The surface this antibody covers is a patch of β-strands flanked by loops, on a cupin domain-containing protein from Oscillospiraceae. The binder is an Fv, numbered sequentially along each chain. Its residues are labelled heavy or light, and all others belong to the target.

Target sequence: MTLMCIPVGGDIGVEIHPDTDQCIRVEAGRAIVRMGACKDKLEHCHQLAAGDTVFVPCGTWHNICNVGSSPLKLSSIYVPPHHPRGTIHRTKAEAERAEH

Starting design: VH: EVQLVESGGGLVQPGGSLRLSCEASEIIFDGLSMNWVRQAPGKGLEWVSIITPSGWAYYADSVKGRFTISRDNSKNTMYLQMNSLRAEDTAVYYCARPAYKYAFAFWGQGTLVTVSS VL: QSVLTQPPSVSAAPGQKVTISCSGSSSNIGLFHVSWYQQLPGTAPKLLIYDNNKRPSGIPDRFSGSKSGTSATLGITGLQTGDEADYYCGTDDRYDIGWVFGGGTKLTVL

A model of the two together, with the target as the first chain:
Amino acid sequence: MTLMCIPVGGDIGVEIHPDTDQCIRVEAGRAIVRMGACKDKLEHCHQLAAGDTVFVPCGTWHNICNVGSSPLKLSSIYVPPHHPRGTIHRTKAEAERAEH
Amino acid sequence: EVQLVESGGGLVQPGGSLRLSCEASEIIFDGLSMNWVRQAPGKGLEWVSIITPSGWAYYADSVKGRFTISRDNSKNTMYLQMNSLRAEDTAVYYCARPAYKYAFAFWGQGTLVTVSS
Amino acid sequence: QSVLTQPPSVSAAPGQKVTISCSGSSSNIGLFHVSWYQQLPGTAPKLLIYDNNKRPSGIPDRFSGSKSGTSATLGITGLQTGDEADYYCGTDDRYDIGWVFGGGTKLTVL
Repeated sequence: MTLMCIPVGGDIGVEIHPDTDQCIRVEAGRAIVRMGACKDKLEHCHQLAAGDTVFVPCGTWHNICNVGSSPLKLSSIYVPPHHPRGTIHRTKAEAERAEH
Repeated sequence: EVQLVESGGGLVQPGGSLRLSCEASEIIFDGLSMNWVRQAPGKGLEWVSIITPSGWAYYADSVKGRFTISRDNSKNTMYLQMNSLRAEDTAVYYCARPAYKYAFAFWGQGTLVTVSS
Repeated sequence: QSVLTQPPSVSAAPGQKVTISCSGSSSNIGLFHVSWYQQLPGTAPKLLIYDNNKRPSGIPDRFSGSKSGTSATLGITGLQTGDEADYYCGTDDRYDIGWVFGGGTKLTVL
């Protein structure tokens, strides 16, 4: 498990983990996560707040931006792709608001 | 000392356009999101738009589709293109930049936009 | 109407104490840290309080903040005539992308 703190107005930068799935939970604050198959086309956009979790499959380009008014605190668990388990679960209302 | 300077405000008729600029001095602009916040005469603060370090833009519902935020990190400058202006867009427009631990730590002095026939 | 509710005005004499309330909901103040901004007449807002109760460097300790449940409070002790200003609370909201502000409170020092 990895803990991260993203400053207000900051992001982690676009990245990819070719061999590892990642489960990210927002511990405090508010984020936008973008994901996509191409580095320059992160087409899937999800809004997250404290208590929300997102699953980033291996080989998926992504970025996380702090859009809140305080430091964004995240926890991450990395899962090897040889045992592809896990389902992203969040409320339907939150998922529908994050899409655009 | 950090200074944010807005420019480009003025008088415009309904349906018209204006482009606002926010230029930062003595601070590196390109690692942080930048924001526009407006204040109608005699009213409170209203968040308008944010642009992230990677250039992704988000807007308040009241301006979505009419306003476009952009940034040129090489010039330490953020822009707000305002189209299809309405009377209710009349306000002082502030640019605002966060510091590490708190939002809106730095504010410009604002530029007045008046939308009137 | 503002998502966050503040009294429109408060007043007190120099040297006295005043509190300014900010009421929200479980989707904003209930989930996120609150900040407070001072706006002196004719000037841009200035950050007074962040993370509910912390002061930036240069803000005197007579300014204080607190949060309980879905409400926040700004406290000002030892009032000075220079404290006459509008005061705004601000925070995030789970359902809106942008930041939300209270409607503002005008402090008059008599």

All structures and outcomes here are model predictions, untested by experiment.

At the start, heavy CDR-H2 lies across the strand residues Ile32, Arg34 and Cys65, while CDR-H1 and CDR-H3 meet the loop from Pro7 to Asp11. The light chain covers Arg30, Ala49, Asp52 and the loop around Ser69. Each mutant is built on the best design so far and compared with it.

The first mutant, light I97E, is predicted to bind far more weakly. Light Ile97, in CDR-L3, rests against target Ile32 and Gln47, whereas the glutamate version has no reliable binding pose. A charge probably sits badly on this partly hydrophobic surface, so isoleucine stays.

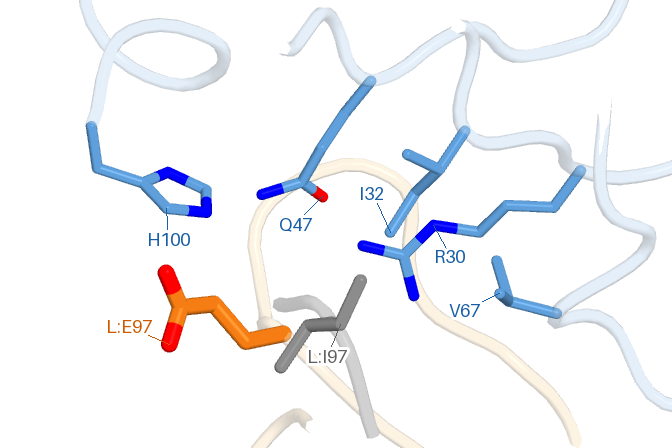
Light I97E overlaid on the earlier pose near Ile32 and Gln47, with the old side chain gray, the new one orange and target residues blue. Throughout, dashed lines are the polar contacts of just the one model drawn; the text counts only contacts that most of the models share.

With heavy A99S and A103G, both in CDR-H3, predicted binding is improved. Heavy Ala99 only grazes Val8, and serine makes no consistent contact. Heavy Ala103 lies against Ser69, whereas glycine merely brushes Ser69 and Val8. Hydrogen bonds from heavy Ser33 and light Asp96 also disappear, so the contacts do not explain the gain. Both mutations are kept.

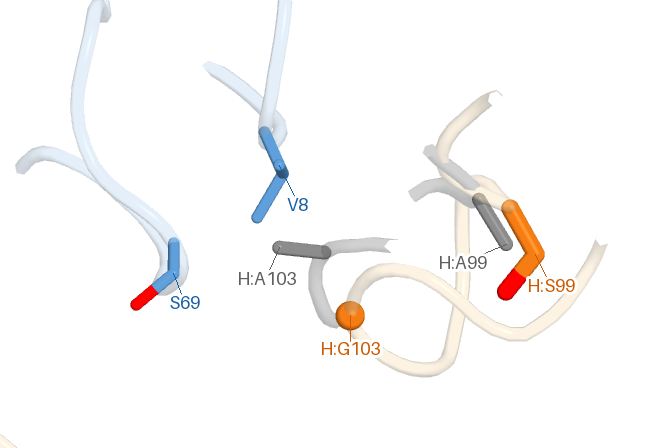
Heavy A99S and A103G with target Val8 and Ser69.

Light D96S is predicted to bind worse. Light Asp96 hardly reaches Arg30, while the serine bonds to it through its backbone. Light Asp92 and Ile97 also gain polar contacts with Arg30, but light Asp93 and Arg94 lose theirs, and light Ile97 leaves Ile32. This rearrangement of CDR-L3 may cost more than it gains, and aspartate is retained.

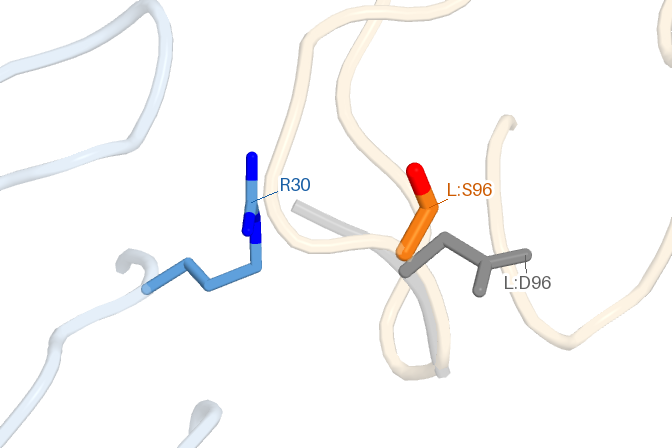
Light D96S beside target Arg30.

Combining light R94P and D96N is predicted to be very damaging. Light Arg94 contacts Ala49, hydrogen-bonds to Arg30 and the Ala50 backbone, and forms a salt bridge with Asp52; light Asp96 contributes little directly. No dependable pose emerges, and the pair is dropped. Proline removes the charge and restricts the backbone, making it the likelier culprit.

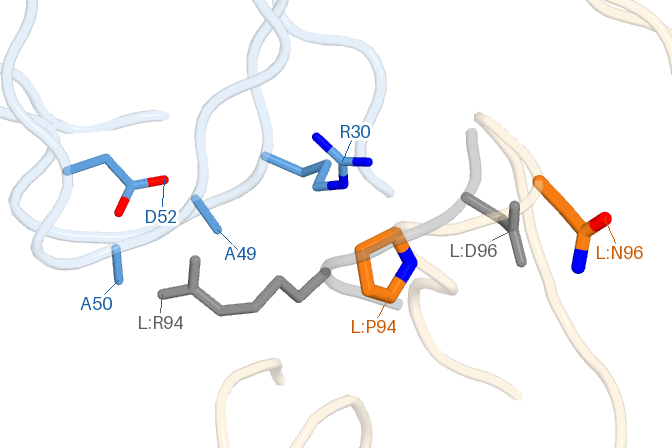
Light R94P and D96N overlaid on the earlier pose near Arg30, Ala50 and Asp52.

For heavy S33A and P53G with light D93W and R94G, the predicted effect is strongly negative. The original residues engage Gly9, Asp11, Arg30 and Asp52, respectively. The mutant cannot be placed with confidence and is discarded. Two new glycines might loosen the loops, but the blame cannot be divided.

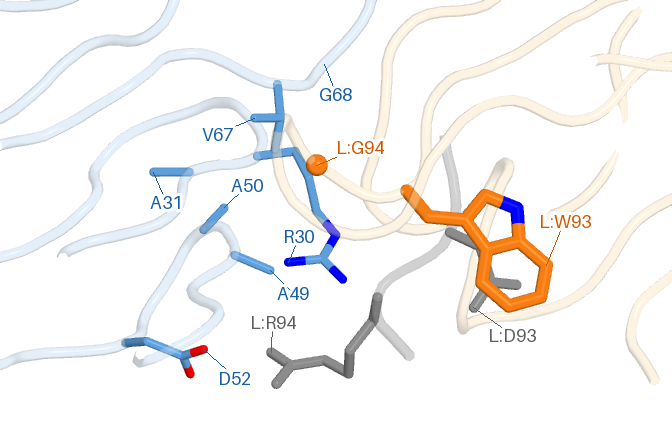
Light D93W and R94G overlaid on the earlier pose near Arg30, Ala49 and Asp52.

Heavy S33E with light R94Y greatly reduces predicted binding. Heavy Ser33, in CDR-H1, fits against Gly9 with a backbone-to-backbone hydrogen bond, where a long, charged glutamate may lack room. Tyrosine, meanwhile, cannot form a salt bridge with Asp52. The pose becomes uncertain, and neither mutation is kept.

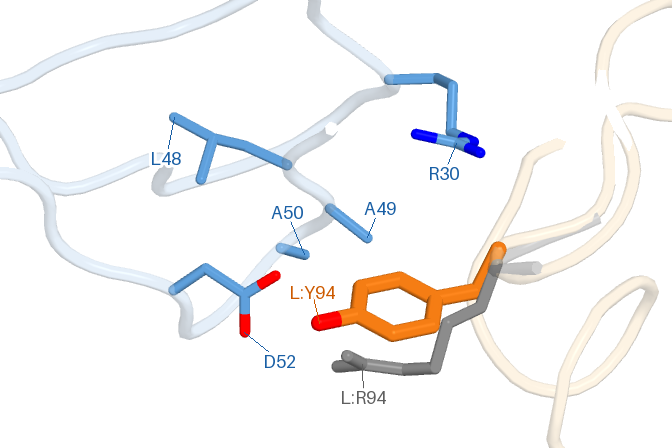
Light R94Y overlaid on the earlier pose near Ala49, Ala50 and Asp52.

Next comes heavy S54V with light F32L, D51T and D96G, predicted to bind much worse. Heavy Ser54 hydrogen-bonds to Asp11 and Asn63, using a hydroxyl that valine lacks. Light Phe32 covers Gly29, Arg30 and Ala49, which leucine may do less well, while both light aspartates are peripheral. No convincing pose remains to separate these effects, and the set is rejected.

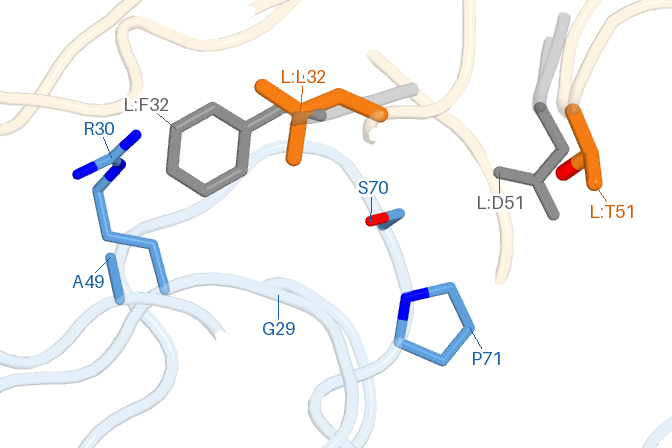
Light F32L and D51T with target Gly29, Arg30, Ala49 and Ser70.

Predicted binding is sharply reduced by heavy S54D with light D92Y. Aspartate at heavy 54 would face the like charge of Asp11. Light Asp92 nestles against Gly68 and Ser69, bonding to both the backbone and side chain of the serine, a fit that bulky tyrosine probably disrupts. The mutant has no reliable pose and is set aside.

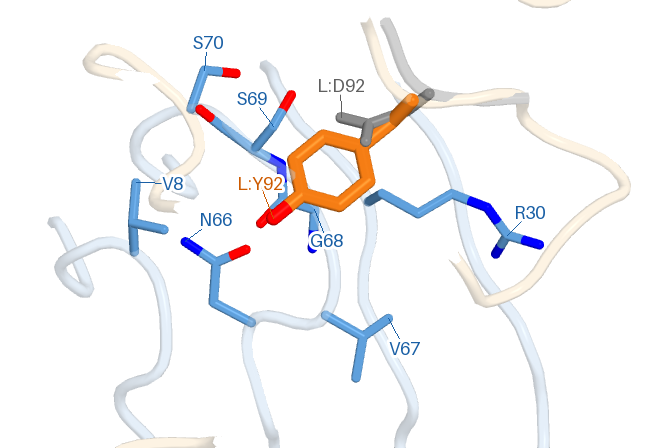
Light D92Y overlaid on the earlier pose near Gly68 and Ser69.

A mutant carrying heavy Y58F and light L31R, F32D and H33G is predicted to bind far more weakly. Heavy Tyr58 lies on Ile32 and hydrogen-bonds to Arg34; phenylalanine keeps the ring but loses the hydroxyl. In CDR-L1, light Leu31 is marginal, but the rings of light Phe32 and His33 cover Arg30 and Ser70. Removing both rings could also explain the ill-defined pose, and nothing is carried forward.

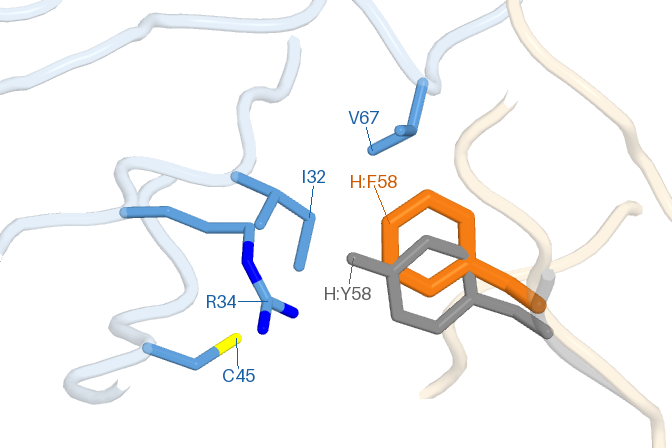
Heavy Y58F with target Ile32 and Arg34.

When heavy Y58F is paired with heavy G103Y, the predicted effect is again strongly negative. Besides deleting the hydroxyl that meets Arg34, this puts a large ring where glycine just skims Val8 and Ser69. Crowding or the missing bond could account for the lack of a dependable pose. Both are dropped.

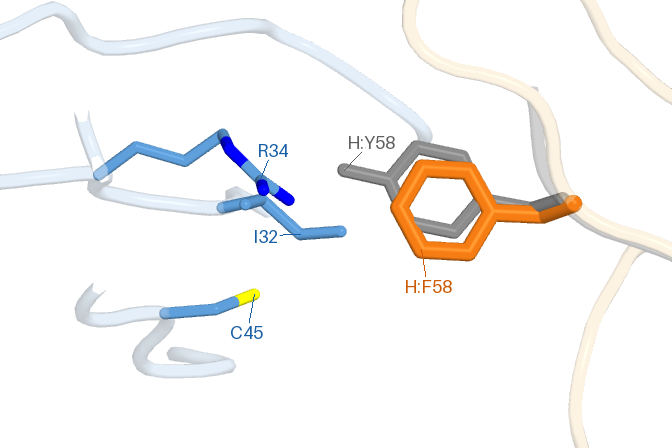
Heavy Y58F overlaid on the earlier pose near Ile32 and Arg34.

Heavy S33T is predicted to be advantageous. Threonine keeps the serine's packing and backbone hydrogen bond with Gly9, so no new contact explains the result. Its extra methyl may fill space or steady the backbone. This mutant becomes the best design so far.

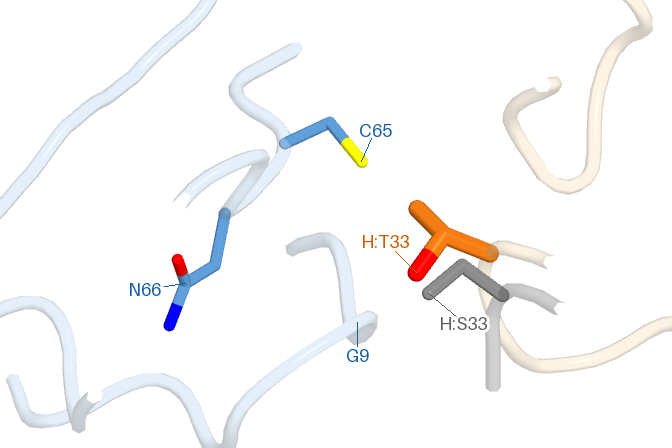
Heavy S33T with target Gly9, Cys65 and Asn66.

Heavy P98R with light D93N is predicted to bind much worse. Heavy Pro98 offers a compact, nonpolar ring to Val8, and light Asp93 bonds through its backbone to Arg30. Asparagine could preserve that bond, so the long, charged arginine is the more plausible reason that no clear pose is found. Neither mutation is retained.

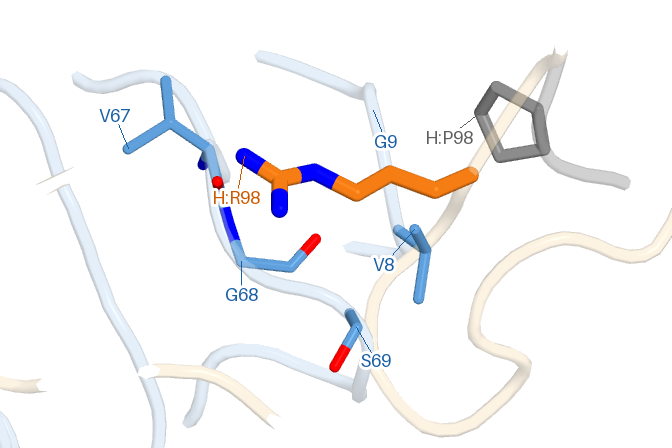
Heavy P98R overlaid on the earlier pose near Val8, Gly9 and Ser69.

Heavy G31D with light W99L is predicted to bind more tightly. Before and after, heavy 31 only brushes Gly9 and Gly10, and light 99 only brushes Ser69. Elsewhere, heavy Ser54 regains a hydrogen bond to Asn63 and light Arg94 settles back onto Ala49, suggesting an indirect benefit. Both mutations are carried forward.

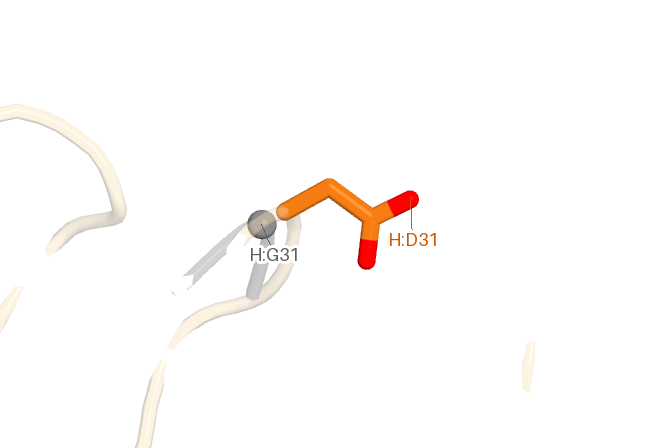
Heavy G31D, with no target residue close enough to be drawn.

With heavy Y100K and Y102A plus light L31E and D96S, predicted binding is improved. Heavy Tyr100 by now scarcely reaches Pro7, whereas lysine lies against it and makes a backbone-to-backbone bond with Val8. Heavy Ala102 grazes Val8 and Ser69, where tyrosine had no steady contact. Light 31 stays peripheral, and light 96 bonds to Arg30 through its backbone as either residue.

Nearby, heavy Gly103 gains a backbone bond with Ser69 and heavy Trp56 reaches Cys65, although some packing on Ser69, Ala49 and Arg30 is lost. A better-seated CDR-H3 may be responsible, but no single mutation can be credited. All four are kept, including light D96S, which was unfavorable alone in an earlier background.

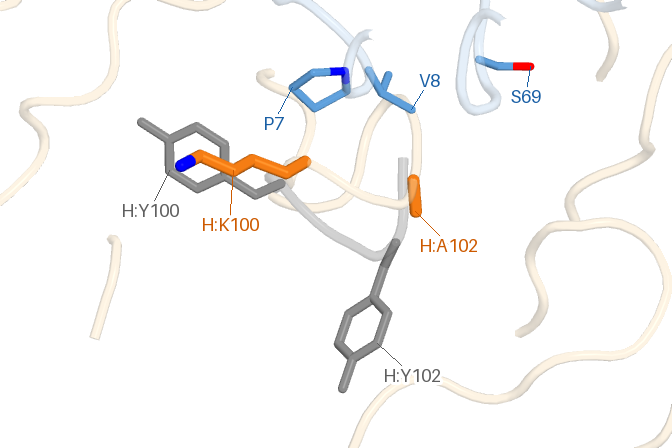
Heavy Y100K and Y102A with target Pro7, Val8 and Ser69.

Heavy G103P leaves predicted binding essentially unchanged. Proline trades the glycine's backbone bond with Ser69 for packing against it, and heavy Trp56 loses touch with Cys65. The gains and losses appear to balance, and glycine stays.

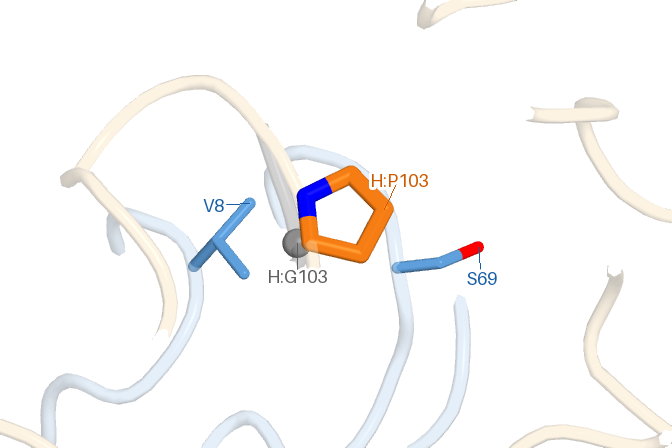
Heavy G103P with target Val8 and Ser69.

Light E31D with R94W is predicted to be damaging. The shorter aspartate gives up faint contacts with Ala49 and Ala50. Tryptophan preserves the arginine's backbone bond to Arg30 and its packing on Ala49, but loses the hydrogen bond to the Ala50 backbone; heavy Trp56 also leaves Cys65. These losses may explain the decline, and the pair is rejected.

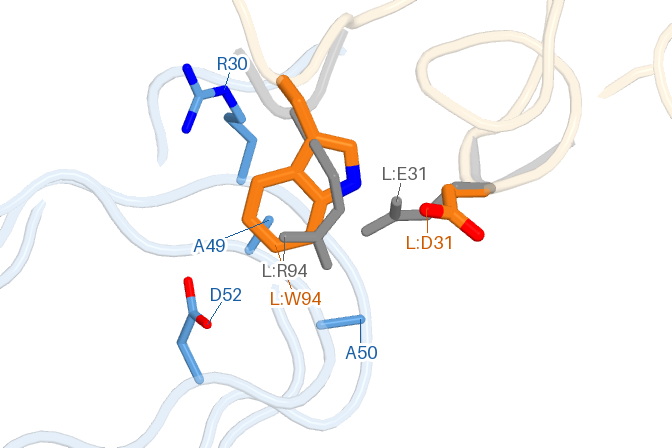
Light E31D and R94W with target Arg30, Ala49 and Ala50.

The best design overall carries heavy G31D, S33T, A99S, Y100K, Y102A and A103G, with light L31E, D96S and W99L. It has a confidently modelled interface and is predicted to bind far better than the start.

Final design: VH: EVQLVESGGGLVQPGGSLRLSCEASEIIFDDLTMNWVRQAPGKGLEWVSIITPSGWAYYADSVKGRFTISRDNSKNTMYLQMNSLRAEDTAVYYCARPSKKAGFAFWGQGTLVTVSS VL: QSVLTQPPSVSAAPGQKVTISCSGSSSNIGEFHVSWYQQLPGTAPKLLIYDNNKRPSGIPDRFSGSKSGTSATLGITGLQTGDEADYYCGTDDRYSIGLVFGGGTKLTVL

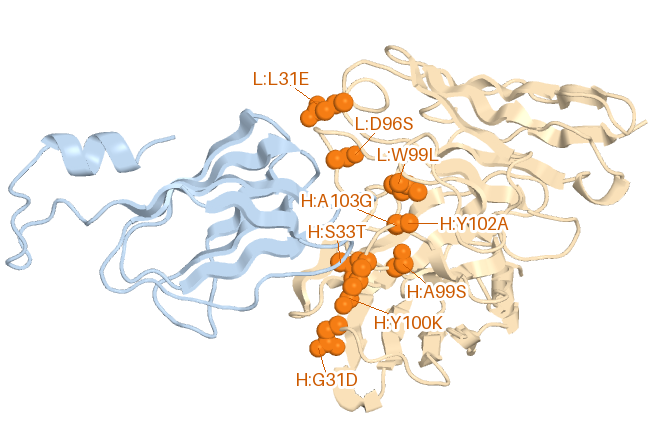
The final complex, with the target pale blue, the binder pale orange and side chains that differ from the start as orange spheres.

For this target, the predictions favor backbone hydrogen bonds to the loops and hydrophobic cover on the strands. Heavy 33 and 100 pair with the backbone of Gly9 and Val8, with threonine preferred over serine at heavy 33, while light 93, 94 and 96 gather around Arg30. Heavy Trp56 and Tyr58 and light Ile97 cover Ile32, and heavy Pro98 and light Phe32 supply nonpolar faces to Val8 and Arg30. Small polar side chains suit the remaining anchors: serine at heavy 54 for Asp11 and Asn63, and aspartate at light 92 for Ser69. Heavy 103 accepts compact glycine or proline.

The clearest thing to avoid is a negative charge at light 97. Replacing light Arg94, removing the hydroxyl of heavy Ser54 or Tyr58, and adding bulk at light 92 or heavy 98 or 103 are also disfavored, though that evidence comes only from combined mutations.